Fitting a nanobody loop to a glutaredoxin domain

The site posed a mixed chemical problem. Nonpolar side chains lay beside exposed stretches of backbone, with charged residues around them, so a binder had to cover a greasy surface while finding partners for the polar groups it buried. The target was a glutaredoxin domain-containing protein from Spirochaetota, possibly a single domain of it, and the binder was a nanobody of 124 residues. All structures and binding outcomes here were computed predictions rather than measurements.

Target sequence: MSMIEKLSFETVAGGKTDPAITVYALSTCGFCKRAMTFLETNGYAYRFIHVDKIGLDTKNEVKKELKERYKTDIAFPFVTVGENDYLVGFIEADWKRTLGL

Starting nanobody: EVQLVESGGGVVQPGRSLRLSCAASGFTISSSDMHWVRQAPGKGLEWIGYISDGGNTEYNPSLKSLVTISRDDSTNTLYLQMNSLRAEDTAIYYCAKQRPGYSSDDPLRILDYWGKGTLVTVSS

A model of the two together, with the target as the first chain:
């Protein structure tokens, strides 16, 4: 069972439930807050976790799993969109493009 | 184009203080999180700390009592004040700009522009 399957995500309701959106964040990260506000303003449901709050070993396993799956270095916010898309960092143009806005 | 130029390095005696400057061009320094990093001879990079776009500072806990980061928005200049210098503070000191939109639990991974560095040698 992957480490990500063991995580306890918090959920944020929204009218747009497709694509499924998961936010990996740091609790002290301003860009992570801005990214989640962007999702809320645009009506998206999403789930999130603060990876700095789940213990160092667990955080490192999560980062390793994400890096292996998406073949990219991990920075925050790290956001998965549907099955295959992802966003790294909060760069509004990239977010609009990936979400079709 | 983004450029960062450090200055103020040199040879200083132990126990003295030194202020380093980092002149920024190609962007407004107050619109970015700005960092100081150092590298002692034969060692890896050591993050010193940063000042946020809002003016808040955070420091490497091991260096917190020795350093202060500030900036002057009117001259677009970042500063590192170092006090009570010791031989182990001998290093090349770099200023660096954080990638917009990114955070990390390892600050060194999110720095997109670096200066050339300025050498500080603490020696009697």
């Amino acid at each position: 069972m992957s480490m990500i399957e063991k995580l306890s995500f918090e959920t944020v309701a929204g009218g747009k439930t497709d694509p499924a959106i998961t936010v990996y964040a740091l609790s002290t990260c301003g860009f992570c807050k801005r990214a989640m506000t962007f999702l809320e303003t645009n009506g998206y449901a999403y789930r999130f976790i603060h990876v700095d709050k789940i213990g160092l070993d667990t955080k490192n396993e999560v980062k390793k799993e994400l890096k292996e799956r998406y073949k990219t270095d991990i920075a925050f916010p790290f956001v998965t969109v549907g099955e295959n898309d992802y966003l790294v960092g909060f760069i509004e143009a990239d977010w609009k493009r990936t979400l079709g806005l | 184009e983004v450029q960062l130029v450090e200055s103020g390095g040199g040879v200083v005696q132990p126990g003295r203080s030194l202020r380093l400057s980092c002149a920024a061009s190609g962007f407004t320094i107050s619109s970015s999180d700005m960092h100081w990093v150092r590298q002692a001879p034969g060692k890896g990079l050591e993050w010193i700390g940063y000042i946020s776009d809002g003016g808040n500072t955070e420091y490497n806990p091991s260096l917190k009592s020795l350093v202060t980061i500030s900036r002057d928005d009117s001259t677009n200049t970042l500063y590192l004040q170092m006090n009570s210098l010791r031989a182990e503070d001998t290093a090349i000191y770099y200023c660096a700009k954080q990638r917009p939109g990114y955070s990390s639990d390892d600050p060194l991974r999110i720095l997109d522009y670096w200066g050339k560095g300025t050498l500080v040698t603490v020696s009697s």

Residues were numbered sequentially along each chain, with no antibody scheme. In the starting model, the binder's CDR3 loop lay across the site. Its Gly101 and Ser103 made backbone-to-backbone hydrogen bonds with target Phe90 and Phe76, respectively, and Ser103 also rested against target Cys29. Between them, Tyr102 covered target Ala75, Val88, Gly89 and Ile91. Binder Asp105 formed salt bridges with target Lys59 and Lys63, as did binder Arg109 with target Asp73. Each candidate was made by swapping binder residues in the best design so far, the current lead, and was judged against it.

The first candidate, Pro100→Asp in CDR3, was predicted to be favorable for binding. Both residues only grazed target Phe31 and Ile91, so the contacts did not explain the gain, though releasing the proline's constraint may have let the loop settle better. Asp100 was carried forward.

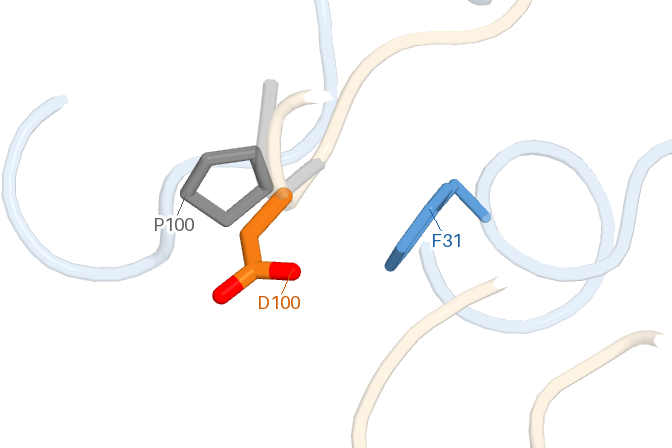
Pro100→Asp near target Phe31, with the old side chain in gray, the new one in orange and target residues in blue. Dashes in these pictures mark polar contacts in a single prediction; a bond that most other predictions lack is treated as absent in the text.

For Ser103→Ile, the predicted effect on binding was strongly unfavorable. Serine had fitted against target Cys29 while its backbone bonded to target Phe76, and with isoleucine the binder could not be placed reliably. A larger, branched side chain probably left too little room for the backbones to meet.

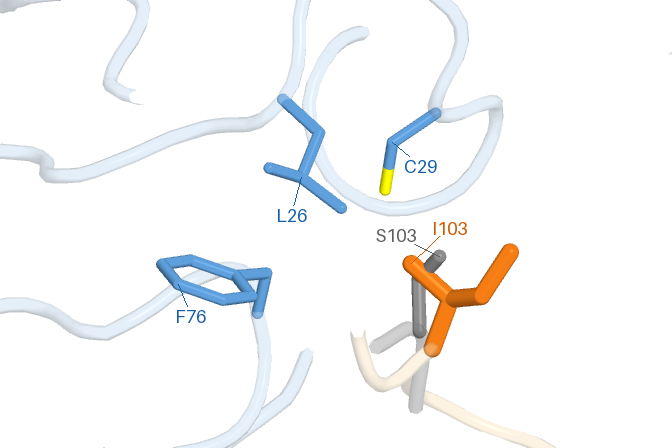
Ser103→Ile with target Leu26, Cys29 and Phe76.

When Ser103→Tyr was introduced, the computed verdict was severe impairment. The serine's fit against target Cys29 and Phe76 gave way to an uncertain binding geometry. Tyrosine retained a hydroxyl, but at the end of a ring that was presumably too bulky for this spot.

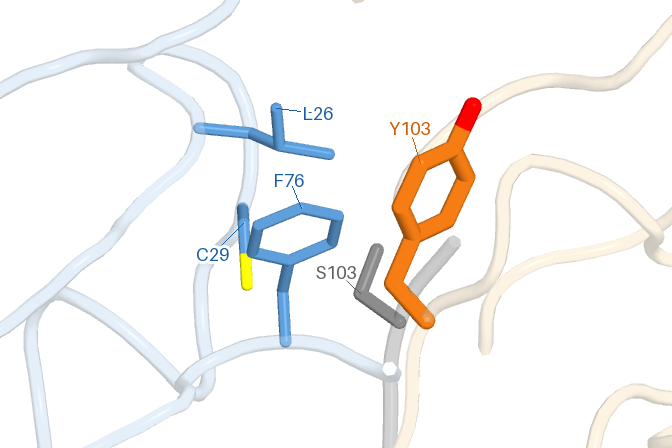
Ser103→Tyr with target Leu26, Cys29 and Phe76.

With Glu58→Leu in CDR2, the modelled interaction was essentially undisturbed. Glutamate had only brushed target Thr28, and leucine made no consistent contact, which suggested that this peripheral touch contributed little. The current lead kept Glu58.

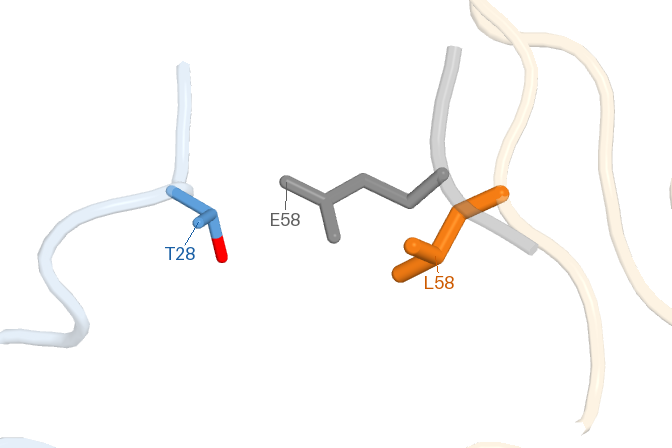
Glu58→Leu near target Thr28.

With Glu58→Asp, predicted binding went down. Aspartate kept the charge on a shorter side chain and still brushed target Thr28. The contacts offered no explanation for why this conservative swap fared worse than leucine had.

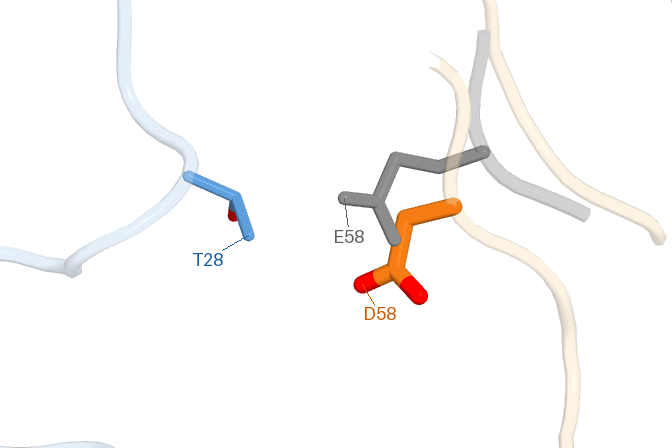
Glu58→Asp near target Thr28.

Predicted binding strength for Ser104→Val was far lower than for the current lead. This CDR3 serine had made only glancing contact with target Leu26 and Phe76, yet the valine candidate had no dependable placement. Branching close to the backbone may have disturbed the loop's shape between binder Ser103 and Asp105.

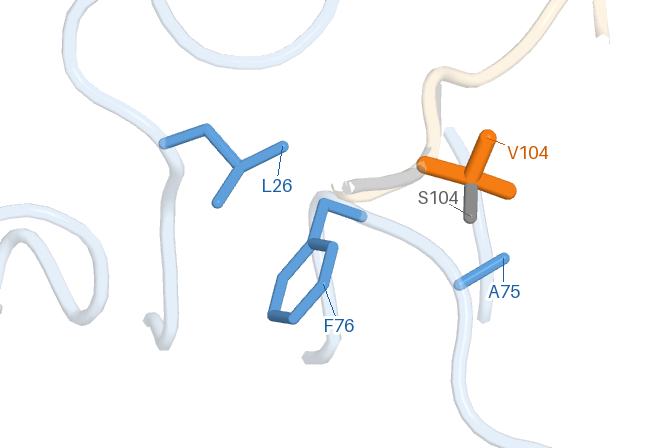
Ser104→Val with target Leu26, Ala75 and Phe76.

Against this target, Gly101→Trp was predicted to be highly unfavorable. Glycine had bonded through its backbone to target Phe90, whereas tryptophan yielded no convincing complex. Having no side chain probably allowed an approach that an indole ring blocked.

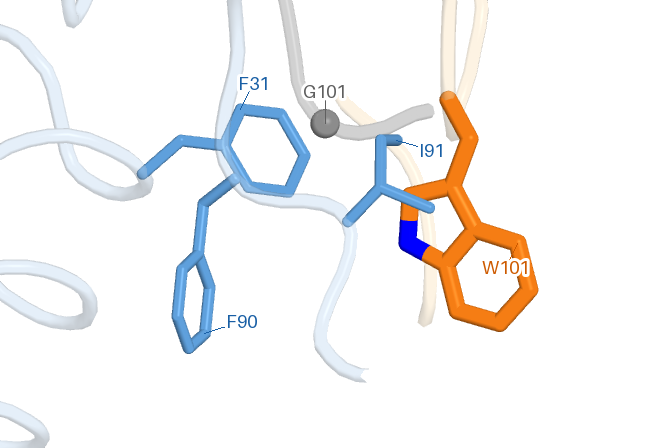
Gly101→Trp, with the variant laid onto the earlier design's pose, beside target Phe31, Phe90 and Ile91.

The next entry, Asp53→Pro in CDR2, had an unfavorable effect on computed binding. Aspartate had formed a salt bridge with Arg34 on a target helix, and proline made no lasting contact. The lost charge pair was the likely cause, although proline may also have reshaped the loop.

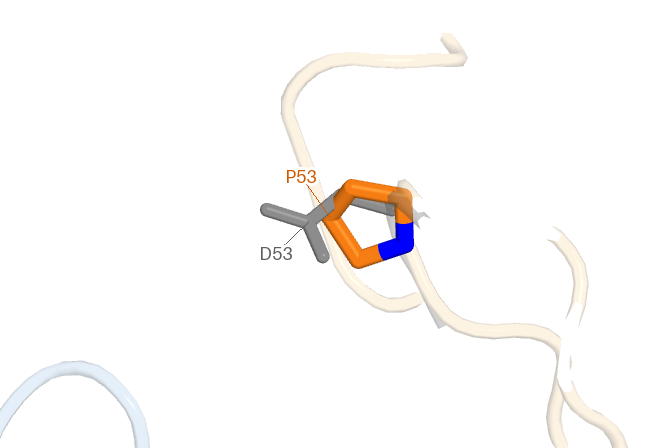
Asp53→Pro, with the old binder laid onto the new pose and no target residue close enough to be drawn.

With Asp33→Asn in CDR1, the predicted interaction was reinforced. Both residues lightly touched target Phe31, so no new contact accounted for the gain. A neutral amide may have been easier than a carboxylate to shield from water beside an aromatic ring. Asn33 joined Asp100 in the current lead.

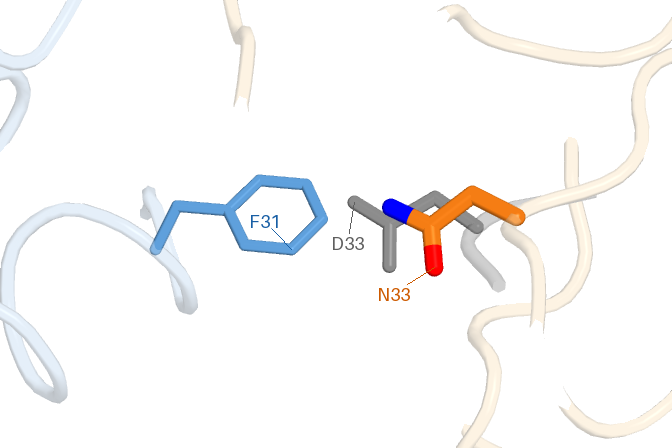
Asp33→Asn near target Phe31.

When Ser103→Thr was introduced, the verdict for predicted binding was a large impairment. Serine had held its place against target Cys29 and Phe76, but this candidate's position was uncertain. Threonine added only a methyl group, which suggested that there was very little spare room.

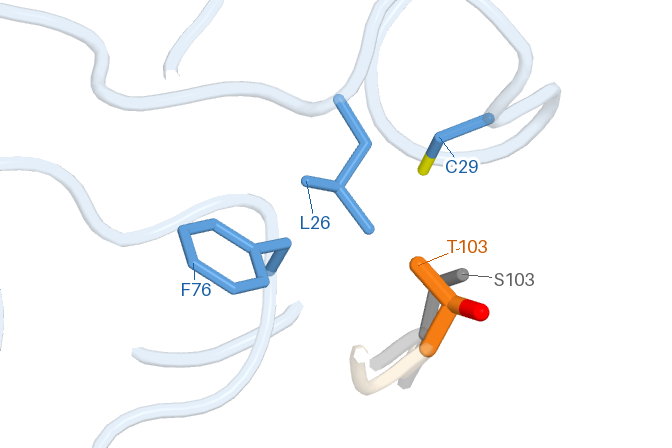
Ser103→Thr with target Leu26, Cys29 and Phe76.

With Gly54→Glu and Ile110→Val together, predicted binding went up. In CDR2, Gly54 had lacked a steady partner, whereas glutamate reached target Arg34 and formed a salt bridge alongside that of binder Asp53. Position 110 in CDR3 had no regular target contact before or after. The new charge pair was a plausible contributor, but neither swap was tested alone. Both entered the current lead.

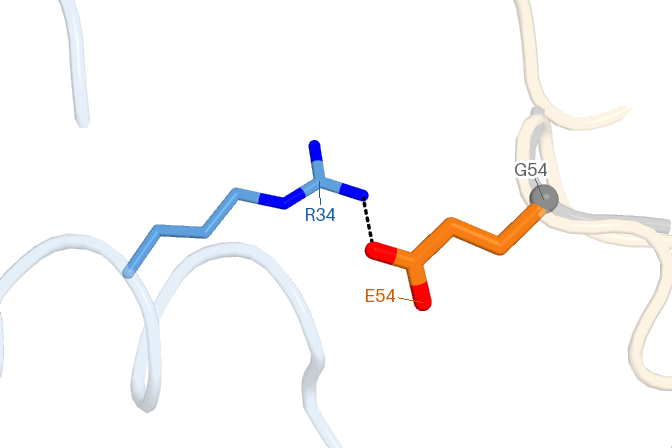
Gly54→Glu with target Arg34.

Computed binding strength for Asp100→Gly fell far below that of the current lead. Aspartate had merely skimmed target Phe31 and Ile91, yet with glycine no reliable arrangement emerged. Since both proline and aspartate had supported a bound model, a glycine next to binder Gly101 may have made the loop too flexible.

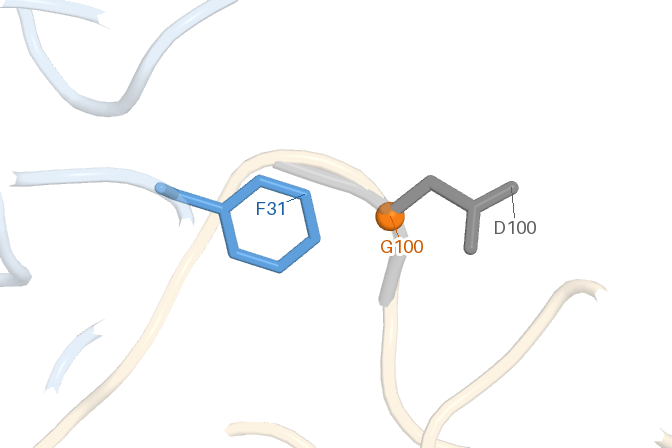
Asp100→Gly near target Phe31.

The pairing of Glu54→Gln with Ser103→Trp was predicted to be very unfavorable. Glu54 had paired with target Arg34, and Ser103 with target Cys29 and Phe76, but the new complex was too uncertain for contacts to be assigned. Crowding at position 103 would have matched the earlier candidates, although the lost charge could also have mattered.

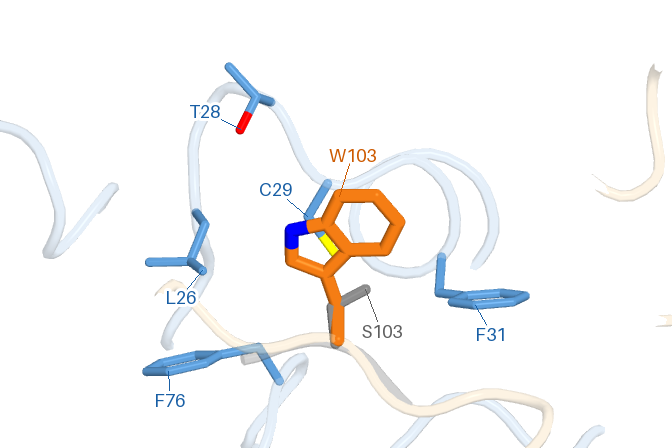
Ser103→Trp with target Leu26, Thr28, Cys29, Phe31 and Phe76.

For Tyr102→Leu with Asp105→Leu, the expected effect on binding was sharply unfavorable. The swaps removed both the ring that covered the patch around target Val88 and the carboxylate that paired with target Lys59 and Lys63. No trustworthy placement remained. Leucine could supply neither a flat aromatic face nor a charge, but the two losses could not be weighed separately.

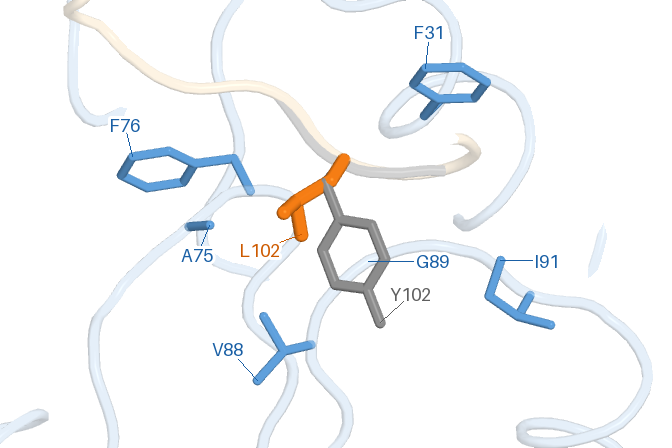
Tyr102→Leu with target Phe31, Ala75, Phe76, Val88, Gly89 and Ile91.

When Tyr50→Ser and Asp105→Tyr were introduced, the modelled verdict was major impairment. In CDR2, serine lost the faint touch that Tyr50 had made with target Thr28. Asp105 had rested against target Leu26 and Lys59, while the new tyrosine lay against target Leu26, Lys63 and Phe76 and made no salt bridges. Binder Tyr102 also lost its contact with target Ala75. Nonpolar contact seemed a poor substitute for charge pairing beside the lysines, though the swap at position 50 may have shared the blame.

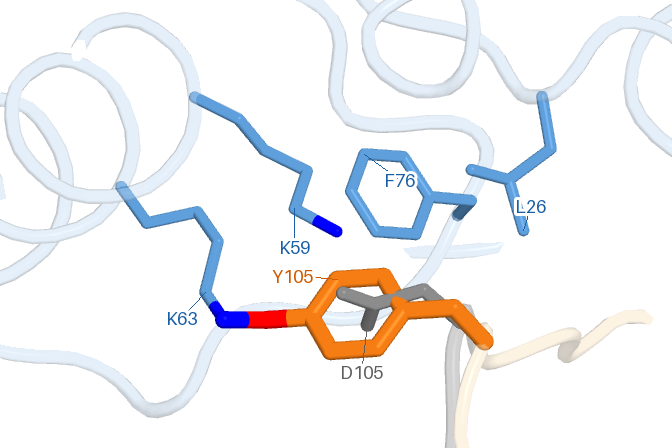
Asp105→Tyr with target Leu26, Lys59, Lys63 and Phe76.

Ser103→Thr was tried again, now in the lead carrying Glu54 and Val110, and the predicted interaction was badly undermined. This time threonine kept the contact with target Cys29 and the backbone bond to target Phe76, but binder Tyr102 no longer rested on target Ala75. The extra methyl may have been accommodated at the expense of its neighbor's fit.

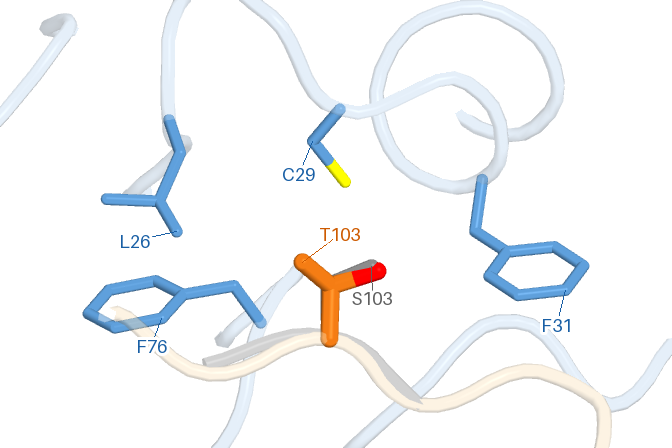
Ser103→Thr with target Leu26, Cys29, Phe31 and Phe76.

With Asp53→Ala and Tyr102→Trp, computed binding dropped steeply. Alanine gave up the salt bridge to target Arg34. Tryptophan stayed on target Ala75, Val88 and Gly89 and gained a hydrogen bond to the backbone of Val88, but lost target Ile91. Either swap could have driven the decline, and the added hydrogen bond did not rescue the candidate.

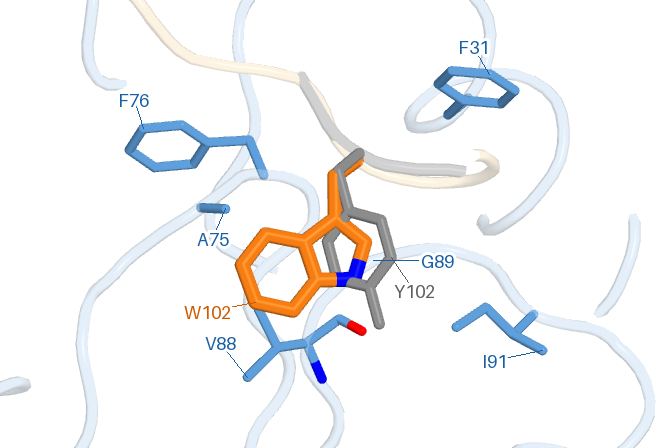
Tyr102→Trp with target Phe31, Ala75, Phe76, Val88, Gly89 and Ile91.

Predicted binding strength for Gly101→Ser with Ser103→Pro was much lower than for the current lead. The original residues had made the backbone bonds to target Phe90 and Phe76, and the candidate had no well-defined bound position. Serine added bulk, while proline constrained the backbone and removed its amide hydrogen, so either might have disrupted the pairing.

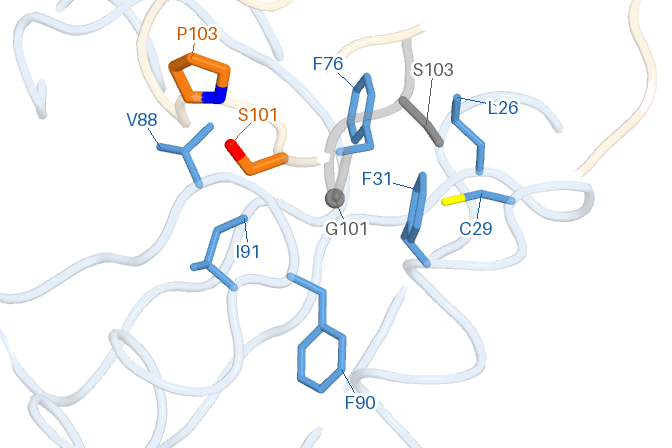
Gly101→Ser and Ser103→Pro, with the variant laid onto the earlier design's pose, among target residues including Cys29, Phe76 and Phe90.

The best design overall carried Asp33→Asn, Gly54→Glu, Pro100→Asp and Ile110→Val. It was predicted to bind far better than the starting nanobody, and its interface was modelled with confidence. The initial salt bridge from binder Arg109 to target Asp73 was no longer among its main contacts.

Final nanobody: EVQLVESGGGVVQPGRSLRLSCAASGFTISSSNMHWVRQAPGKGLEWIGYISDEGNTEYNPSLKSLVTISRDDSTNTLYLQMNSLRAEDTAIYYCAKQRDGYSSDDPLRVLDYWGKGTLVTVSS

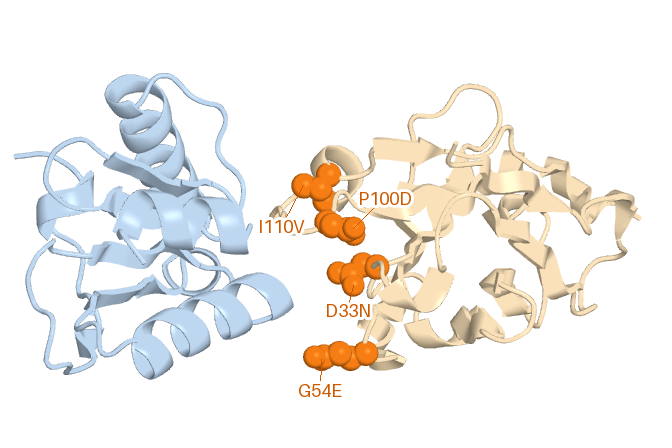
The whole final complex, with the target in pale blue, the binder in pale orange and the side chains that differ from the start as orange spheres.

For this target, the predictions favored a binder whose CDR3 lay close enough to pair backbone with backbone. That meant glycine at binder position 101, opposite target Phe90, and a small, unbranched serine at 103, beside target Cys29 and Phe76. They also favored tyrosine at 102 over the nonpolar patch and aspartate at 105 toward target Lys59 and Lys63, although those positions were changed only in double swaps. In CDR2, the preferred design presented acidic side chains at 53 and 54 to target Arg34, with Glu54 tested only in combination. At the rim, near target Phe31, binder Asn33 and Asp100 were preferred without making new contacts.

The predictions argued against added bulk at binder positions 101 and 103, even a single methyl at 103, and against valine at 104, glycine at 100 and aspartate at 58. Every candidate that gave up a carboxylate facing target Arg34, Lys59 or Lys63 also fared worse. The computed gains all came from changes around binder residues 101 to 105, with that stretch left intact.